User: The target is an ABC transporter Uup C-terminal domain-containing protein from Chloroflexota, possibly just one domain of it.

Target sequence: MKRRTRPDPEPPVPEPLPDLPSNPAERAQAYQQTVLQYEALDQQIDALLQSSGGRTEDLSDEAFVRYRELADLRDLTYNRMKALERGLFDEV

Starting minibinder, 87 residues: NKRRIYLELFEKINNLFIDFLRRIEDDDDDDDDDDDDDDDVKRKFEKNVDEFLKLDDDDDDKFKEFLAKRMKKLVKAVDRLIRRRRR

Structure prediction before any mutation:
Amino acid sequence: MKRRTRPDPEPPVPEPLPDLPSNPAERAQAYQQTVLQYEALDQQIDALLQSSGGRTEDLSDEAFVRYRELADLRDLTYNRMKALERGLFDEV
Amino acid sequence: NKRRIYLELFEKINNLFIDFLRRIEDDDDDDDDDDDDDDDVKRKFEKNVDEFLKLDDDDDDKFKEFLAKRMKKLVKAVDRLIRRRRR
Repeated sequence: MKRRTRPDPEPPVPEPLPDLPSNPAERAQAYQQTVLQYEALDQQIDALLQSSGGRTEDLSDEAFVRYRELADLRDLTYNRMKALERGLFDEV
Repeated sequence: NKRRIYLELFEKINNLFIDFLRRIEDDDDDDDDDDDDDDDVKRKFEKNVDEFLKLDDDDDDKFKEFLAKRMKKLVKAVDRLIRRRRR
């Protein structure tokens, strides 16, 4: 018996990062883009802190909101980078 | 400025890895030219990583260390895949 779509939904798994490609070359492309994004976020945070003397406590309220947004994105990007590394490099 | 140079070398190395992965995915046993190409890929990887590591920077640049760790992992992955293809 054949079905029009996948025979059944994938088994329930903890939410993996949904944009992790299964193809190794595509995963390596995503890895490169993720490293570049991490660097861009890190530079944006540095530039934001430089405008206020390098300390988060000296940021205006608006700049502090922006800082938190960038820091959260940087953390998510780092986690995605680590997930891509496991799929590419697998270690003992 | 230095971060741009580090990123360019990382991108070059990662592009070599992507090209290698695509080639071995399509590769059957037509060994017209692949064994020599695998050794050339490994040599290019090692050369580019050595160039990156030779960029002496004593400024405690965490970004260089971050990329160096990733580049070394890429070299090990290439070596593993080449050994798997030969066996």

Where does the binder sit?

Expert: The site is mostly helical. Binder helix 1 follows the target from Asn23 to Asp46, while helix 3 covers target Tyr31, Tyr38 and the stretch from Met81 to Glu91. All structures and binding effects here are computed predictions, not experimental findings. Each candidate is compared with the template, the best design so far, and its edits carry forward only if it improves on that design.

User: What happens with Phe17Arg and Ile18Leu in helix 1?

Expert: The pair is expected to reduce affinity. Binder Phe17 and Ile18 both rest on target Ala28, with Ile18 also reaching Gln29. Neither replacement keeps a steady contact, and the binder sits differently. Losing this nonpolar packing may cause the shift.

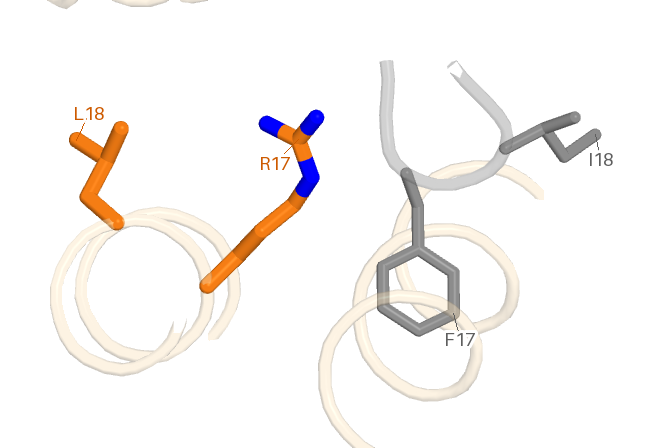
Ile18Leu and Phe17Arg, with the old binder laid onto the new pose, old side chains gray and new ones orange; target residues, blue in close-ups, are too distant to appear. Throughout, dashed lines are the polar contacts of just the one model drawn; a bond that most other predictions lack is treated as absent in the text.

User: And Glu11Ile with Asn14His, in the same helix?

Expert: These edits are predicted to be harmless, without any gain. Ile11 keeps the backbone hydrogen bond to target Gln32 and the packing on Leu36. His14, like asparagine, bonds to the backbone of target Ala28, and it also touches Tyr31. The contacts largely survive.

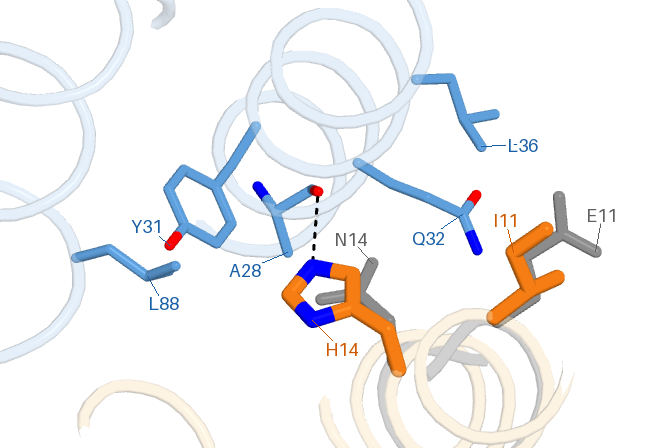
Asn14His and Glu11Ile beside target Ala28, Tyr31, Gln32 and Leu36.

User: What about Asn14Ser alone?

Expert: It is expected to enhance affinity, so this candidate becomes the template. Binder position 14 still packs against target Gln32, but its hydrogen bond moves from the Ala28 backbone to that glutamine. Serine's short hydroxyl side chain probably fits this partner well, although binder Arg3 loses target Glu39 and binder Phe10 loses target Tyr31.

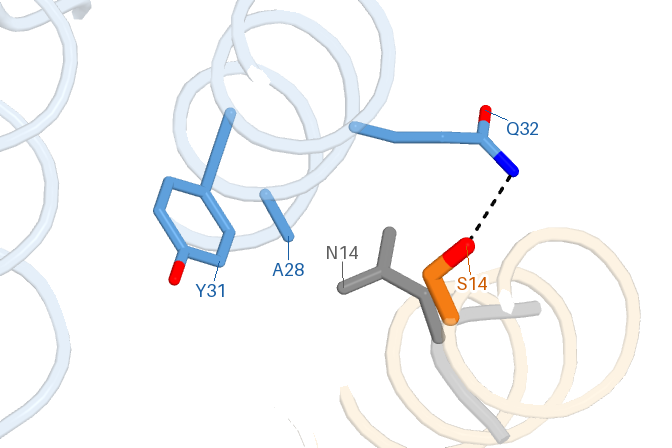
Asn14Ser with target Ala28, Tyr31 and Gln32.

User: How do Phe10Val, Asn15Gln and Phe66Thr fare together?

Expert: They are predicted to be very harmful. In the template, Phe10 lies against target Gln32 and Val35, Asn15 bonds to that same glutamine, and Phe66 in helix 3 covers target Tyr38, Glu39 and Met81. The candidate cannot be placed reliably. Shrinking both aromatic side chains plausibly removes support from both helices, though no edit is isolated.

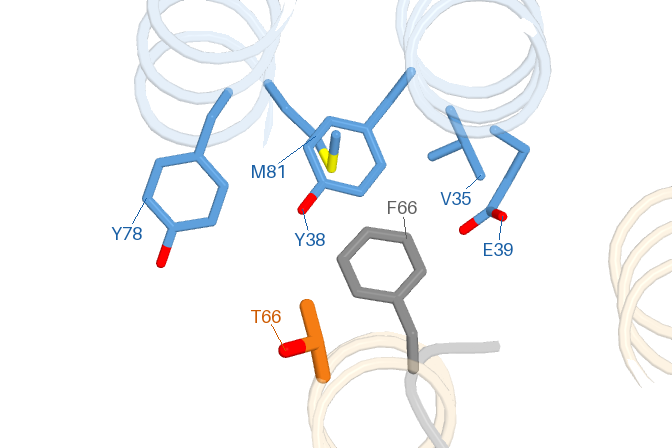
Phe66Thr near target Val35, Tyr38, Glu39 and Met81.

User: What of Phe17Leu, Glu25Tyr and Arg84Pro?

Expert: Reduced affinity is expected. Leu17 loses the contact with target Ala28, and Tyr25 trades a hydrogen bond to target Asn23 for packing on Pro24. Binder position 84 has no steady contact before or after, though proline could disturb the end of helix 3.

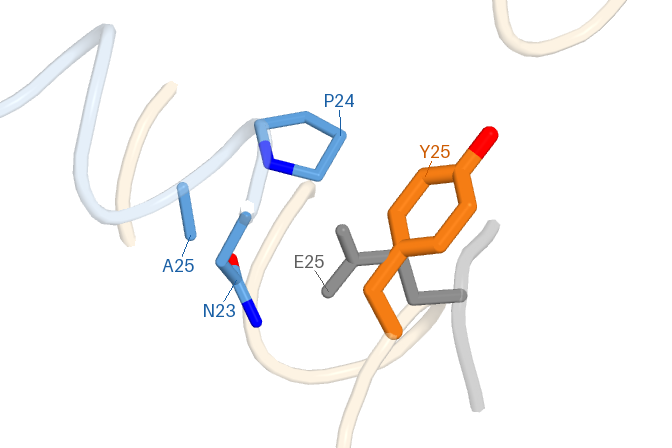
Glu25Tyr beside target Asn23, Pro24 and Ala25.

User: Suppose helix 3 takes Leu74Met, Ala77Gln and Arg80Ile.

Expert: That combination is predicted to be helpful, and all three edits join the template. Met74 keeps leucine's contact with target Phe89 and adds Tyr31. Gln77 also retains target Phe89, while reaching Leu88 and hydrogen bonding to the Asp90 backbone, which alanine's side chain cannot do. Ile80 gives up arginine's bond to the target Phe89 backbone and only grazes Asp90. Binder Phe17 now meets target Phe89 too, so fuller packing around that ring may contribute.

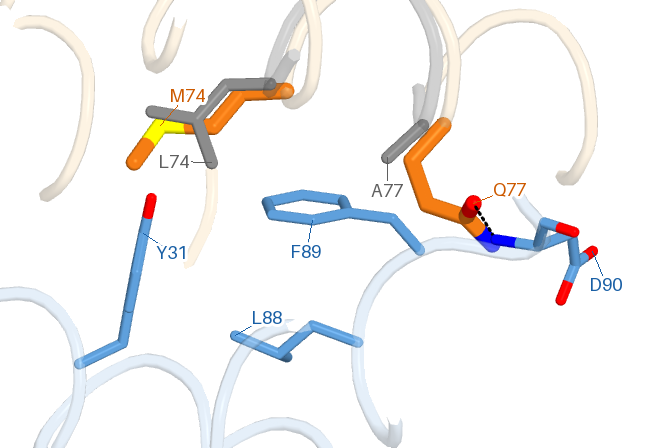
Ala77Gln and Leu74Met with target Tyr31, Leu88, Phe89 and Asp90.

User: What do Phe10Glu, Arg70His and Met74Ala do?

Expert: They are expected to reduce affinity sharply. The template's Phe10 packs against target Gln32, Val35 and Leu36, its Arg70 forms a salt bridge with target Glu85, and its Met74 spans target Tyr31 and Phe89. No dependable arrangement emerges for the candidate. A carboxylate likely suits that nonpolar patch poorly, while histidine is mostly uncharged and alanine has little reach.

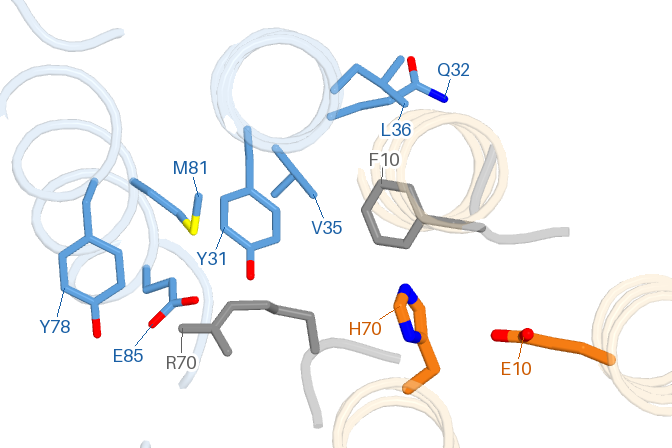
Arg70His and Phe10Glu laid onto the earlier pose, near target Tyr31, Val35, Leu36 and Glu85.

User: And Arg3Gly, Ile18Ser and Arg84Ala?

Expert: This set is predicted to be harmful. Salt bridges vanish at both ends of the binder, from Arg3 to target Asp42 and Asp46, and from Arg84 to target Asp90. Ser18 only brushes the surface where isoleucine packs against target Ala28, Gln29 and Gln32. Binder Glu11, Ser14 and Arg22 also lose hydrogen bonds, suggesting that helix 1 sits less snugly.

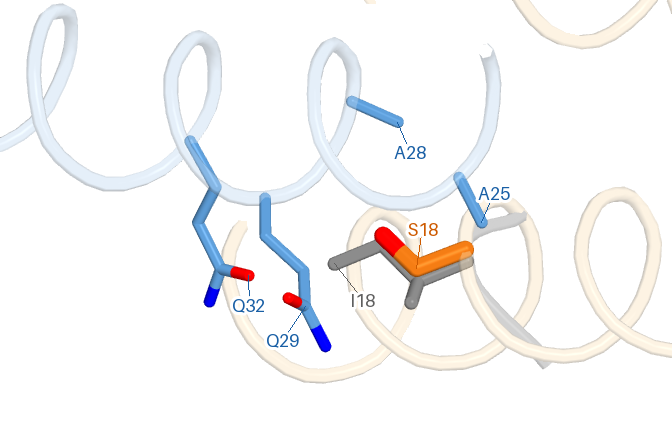
Ile18Ser with target Ala25, Ala28, Gln29 and Gln32.

User: How about Phe17Gly, Ile18His and Ile80Tyr?

Expert: A large reduction in affinity is expected. The edits replace the ring touching target Ala28 and Phe89, the neighbouring isoleucine, and a residue that merely skims target Asp90. The new contacts are unknown because the placement is uncertain. Lost nonpolar packing is a reasonable explanation, and glycine may also loosen helix 1.

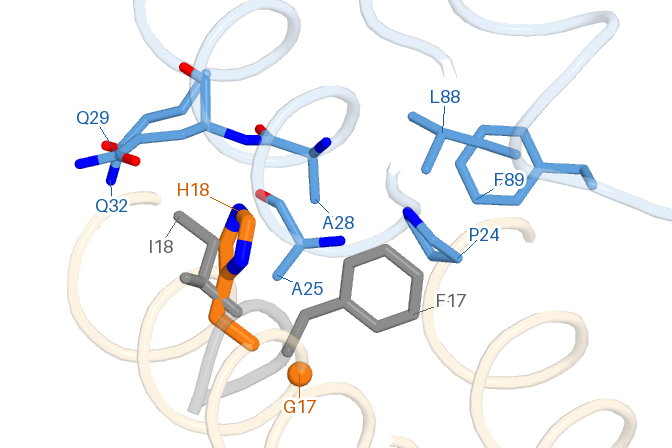
Ile18His and Phe17Gly laid onto the earlier pose, near target Ala28, Gln29, Gln32 and Phe89.

User: What follows from Asp26Glu in helix 1 and Asp36Glu in helix 2?

Expert: Affinity is expected to stay about the same. Both edits lengthen a side chain while keeping its charge, and neither position steadily touches the target in either form.

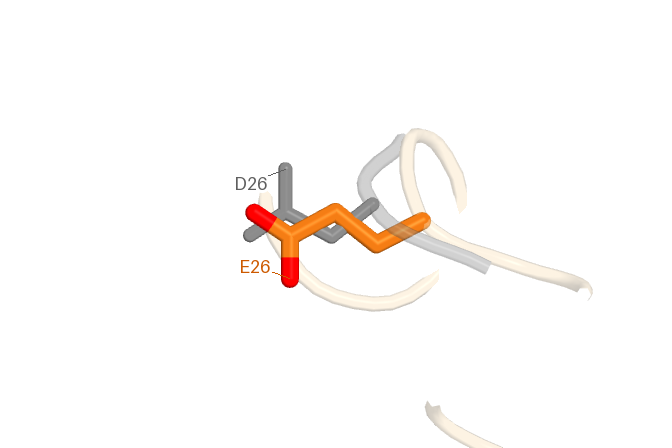
Asp26Glu, with no target residue close enough to draw.

User: And Asp59Arg, in a binder loop?

Expert: The charge reversal is predicted to be harmless but brings no advantage. Neither aspartate nor arginine has a lasting target contact here, which probably explains the tolerance.

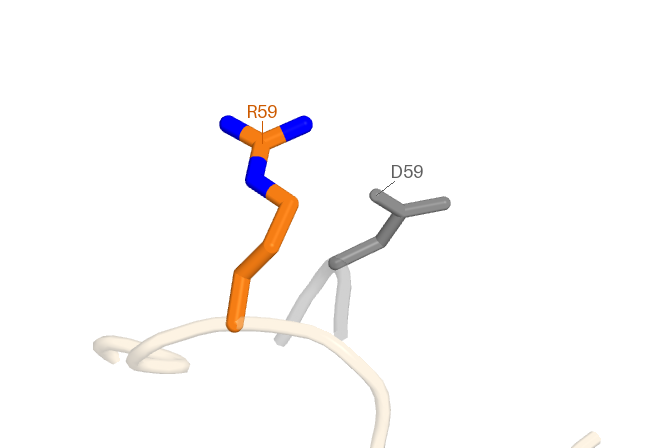
Asp59Arg, with the old binder laid onto the new pose and no target residue nearby.

User: What about Phe10Tyr, Ile18Thr and Arg22Ala?

Expert: Together they are expected to reduce affinity. Tyr10 preserves the packing on target Gln32, Val35 and Leu36. Thr18, however, rests on target Ala25 instead of Ala28, Gln29 and Gln32, and Ala22 loses arginine's hydrogen bond to target Gln29. Binder Ser14 loses its bond too. The contacts point toward positions 18 and 22, without clearing the tyrosine.

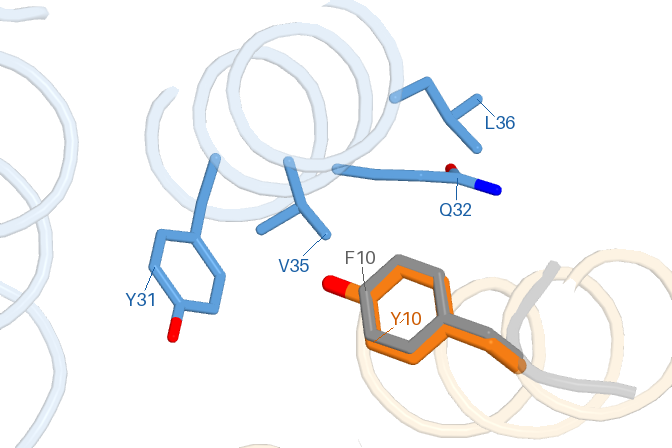
Phe10Tyr beside target Tyr31, Gln32, Val35 and Leu36.

User: How does a candidate with Ser14Gly, Glu25Arg and Phe66Tyr compare?

Expert: Its edits are predicted to be harmful. Gly14 lacks the hydroxyl for bonding to target Gln32, and Arg25 loses glutamate's bond to target Asn23. Tyr66 keeps target Met81 but exchanges packing on Tyr38 and Glu39 for hydrogen bonds to Tyr31 and Glu85. Those new bonds apparently fail to offset the losses.

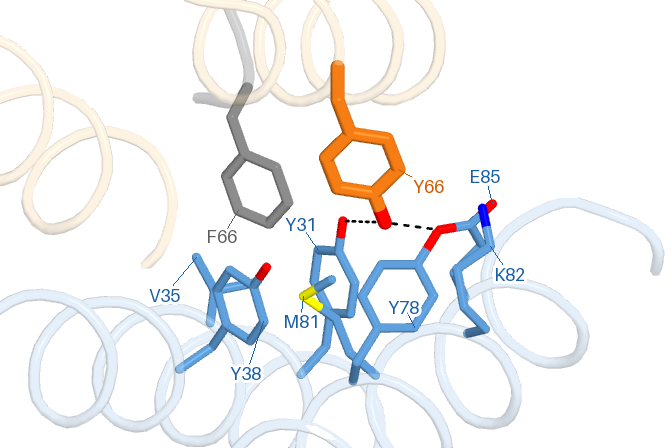
Phe66Tyr among target Tyr31, Tyr38, Met81 and Glu85.

User: What does Gln77Ile do by itself?

Expert: It is expected to reduce affinity greatly. Isoleucine still touches target Phe89, but loses the Leu88 packing and the hydrogen bond to the Asp90 backbone. Binder Arg84 gains a bond to the backbone of target Val92 without rescuing the candidate. This single edit suggests that glutamine's reach and amide group matter here.

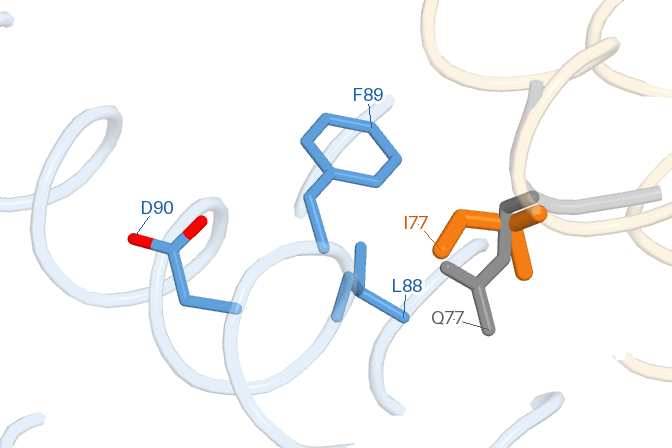
Gln77Ile with target Leu88, Phe89 and Asp90.

User: And Phe17Tyr with Arg84Ile?

Expert: The pair is predicted to be very harmful. Tyr17 keeps target Ala28 but moves from Phe89 to Leu88. Ile84 cannot form arginine's salt bridge with target Asp90, and binder Gln77 also loses its bond to that residue's backbone. The hold on this target loop seems to suffer, and either edit could be responsible.

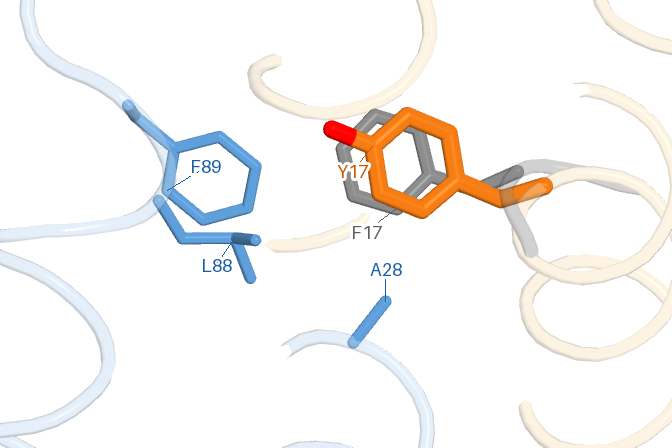
Phe17Tyr near target Ala28, Leu88 and Phe89.

User: What about Gln77Pro?

Expert: A steep reduction in affinity is expected. Like isoleucine, proline retains target Phe89 but loses Leu88 and the Asp90 backbone bond, and it may also distort helix 3. A new hydrogen bond from binder Arg70 to target Tyr31 does not compensate.

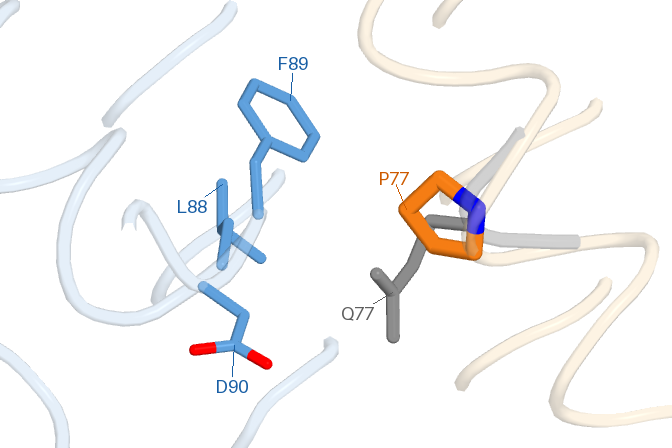
Gln77Pro with target Leu88, Phe89 and Asp90.

User: How do Val49Leu in helix 2 and Phe63Leu in helix 3 fare?

Expert: They are expected to enhance affinity, and both enter the template. Position 49 has no steady target contact either way, and Leu63 rests on target Glu39 as phenylalanine does. Elsewhere, binder Arg3 swaps its salt bridge from target Asp46 to Glu39 and bonds to Gln43, while binder Lys73 no longer sits near the like charge of target Lys82. These shifts may help, but the edited residues' own contacts do not explain the gain.

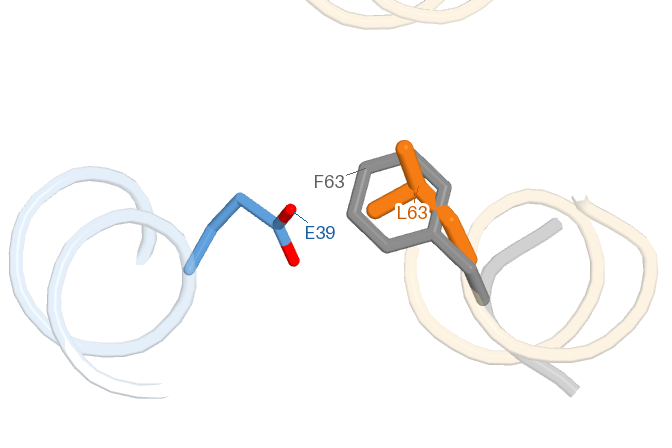
Phe63Leu beside target Glu39.

User: And Asn48Ala in helix 2 with Asp59Arg?

Expert: These are predicted to be harmless, leaving the template unchanged. Neither binder position engages the target steadily, before or after.

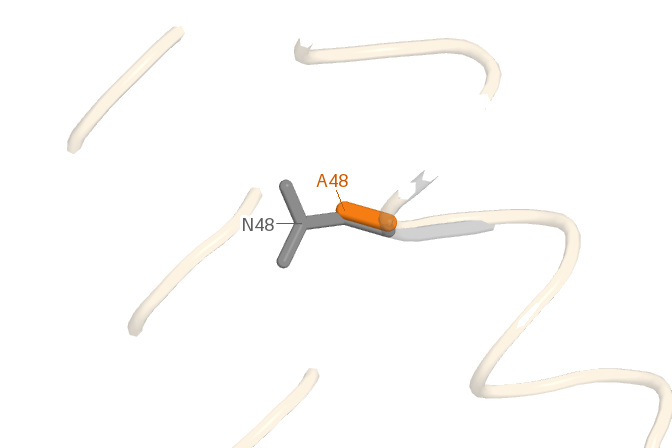
Asn48Ala, with no target residue close enough to draw.

User: Which design comes out best overall?

Expert: The one carrying Asn14Ser, Val49Leu, Phe63Leu, Leu74Met, Ala77Gln and Arg80Ile. It is expected to have much higher affinity than the starting design, and its interface is predicted with confidence.

Final sequence: NKRRIYLELFEKISNLFIDFLRRIEDDDDDDDDDDDDDDDVKRKFEKNLDEFLKLDDDDDDKLKEFLAKRMKKMVKQVDILIRRRRR

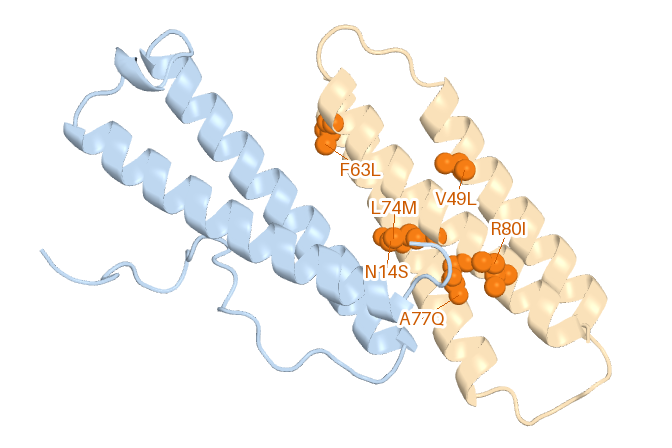
The whole final complex, with the target pale blue, the binder pale orange and side chains that differ from the start as orange spheres.

User: What does this target want from a binder?

Expert: The predictions favor nonpolar packing from two helices, supported by well-placed hydrogen bonds. The clearest evidence comes from single edits: serine at binder position 14 to bond with target Gln32, and glutamine at 77 to lie against target Phe89 and bond to the Asp90 backbone.

Combined edits suggest, less certainly, keeping binder Phe10 over target Val35 and Leu36, Phe17 and Ile18 around target Ala28, Phe66 against target Tyr38 and Met81, and Met74 between target Tyr31 and Phe89. Around that core, the favored design pairs binder Arg3, Arg70 and Arg84 with target Glu39, Glu85 and Asp90, and bonds binder Arg22 and Glu25 to target Gln29 and Asn23. Leucines at binder positions 49 and 63 are favored as a pair.

The predictions argue against isoleucine or proline at binder position 77, and against combinations that put small or polar residues in the packing core or strip away the arginines. The edits tried at binder positions 26, 36, 48 and 59, away from the interface, make little predicted difference.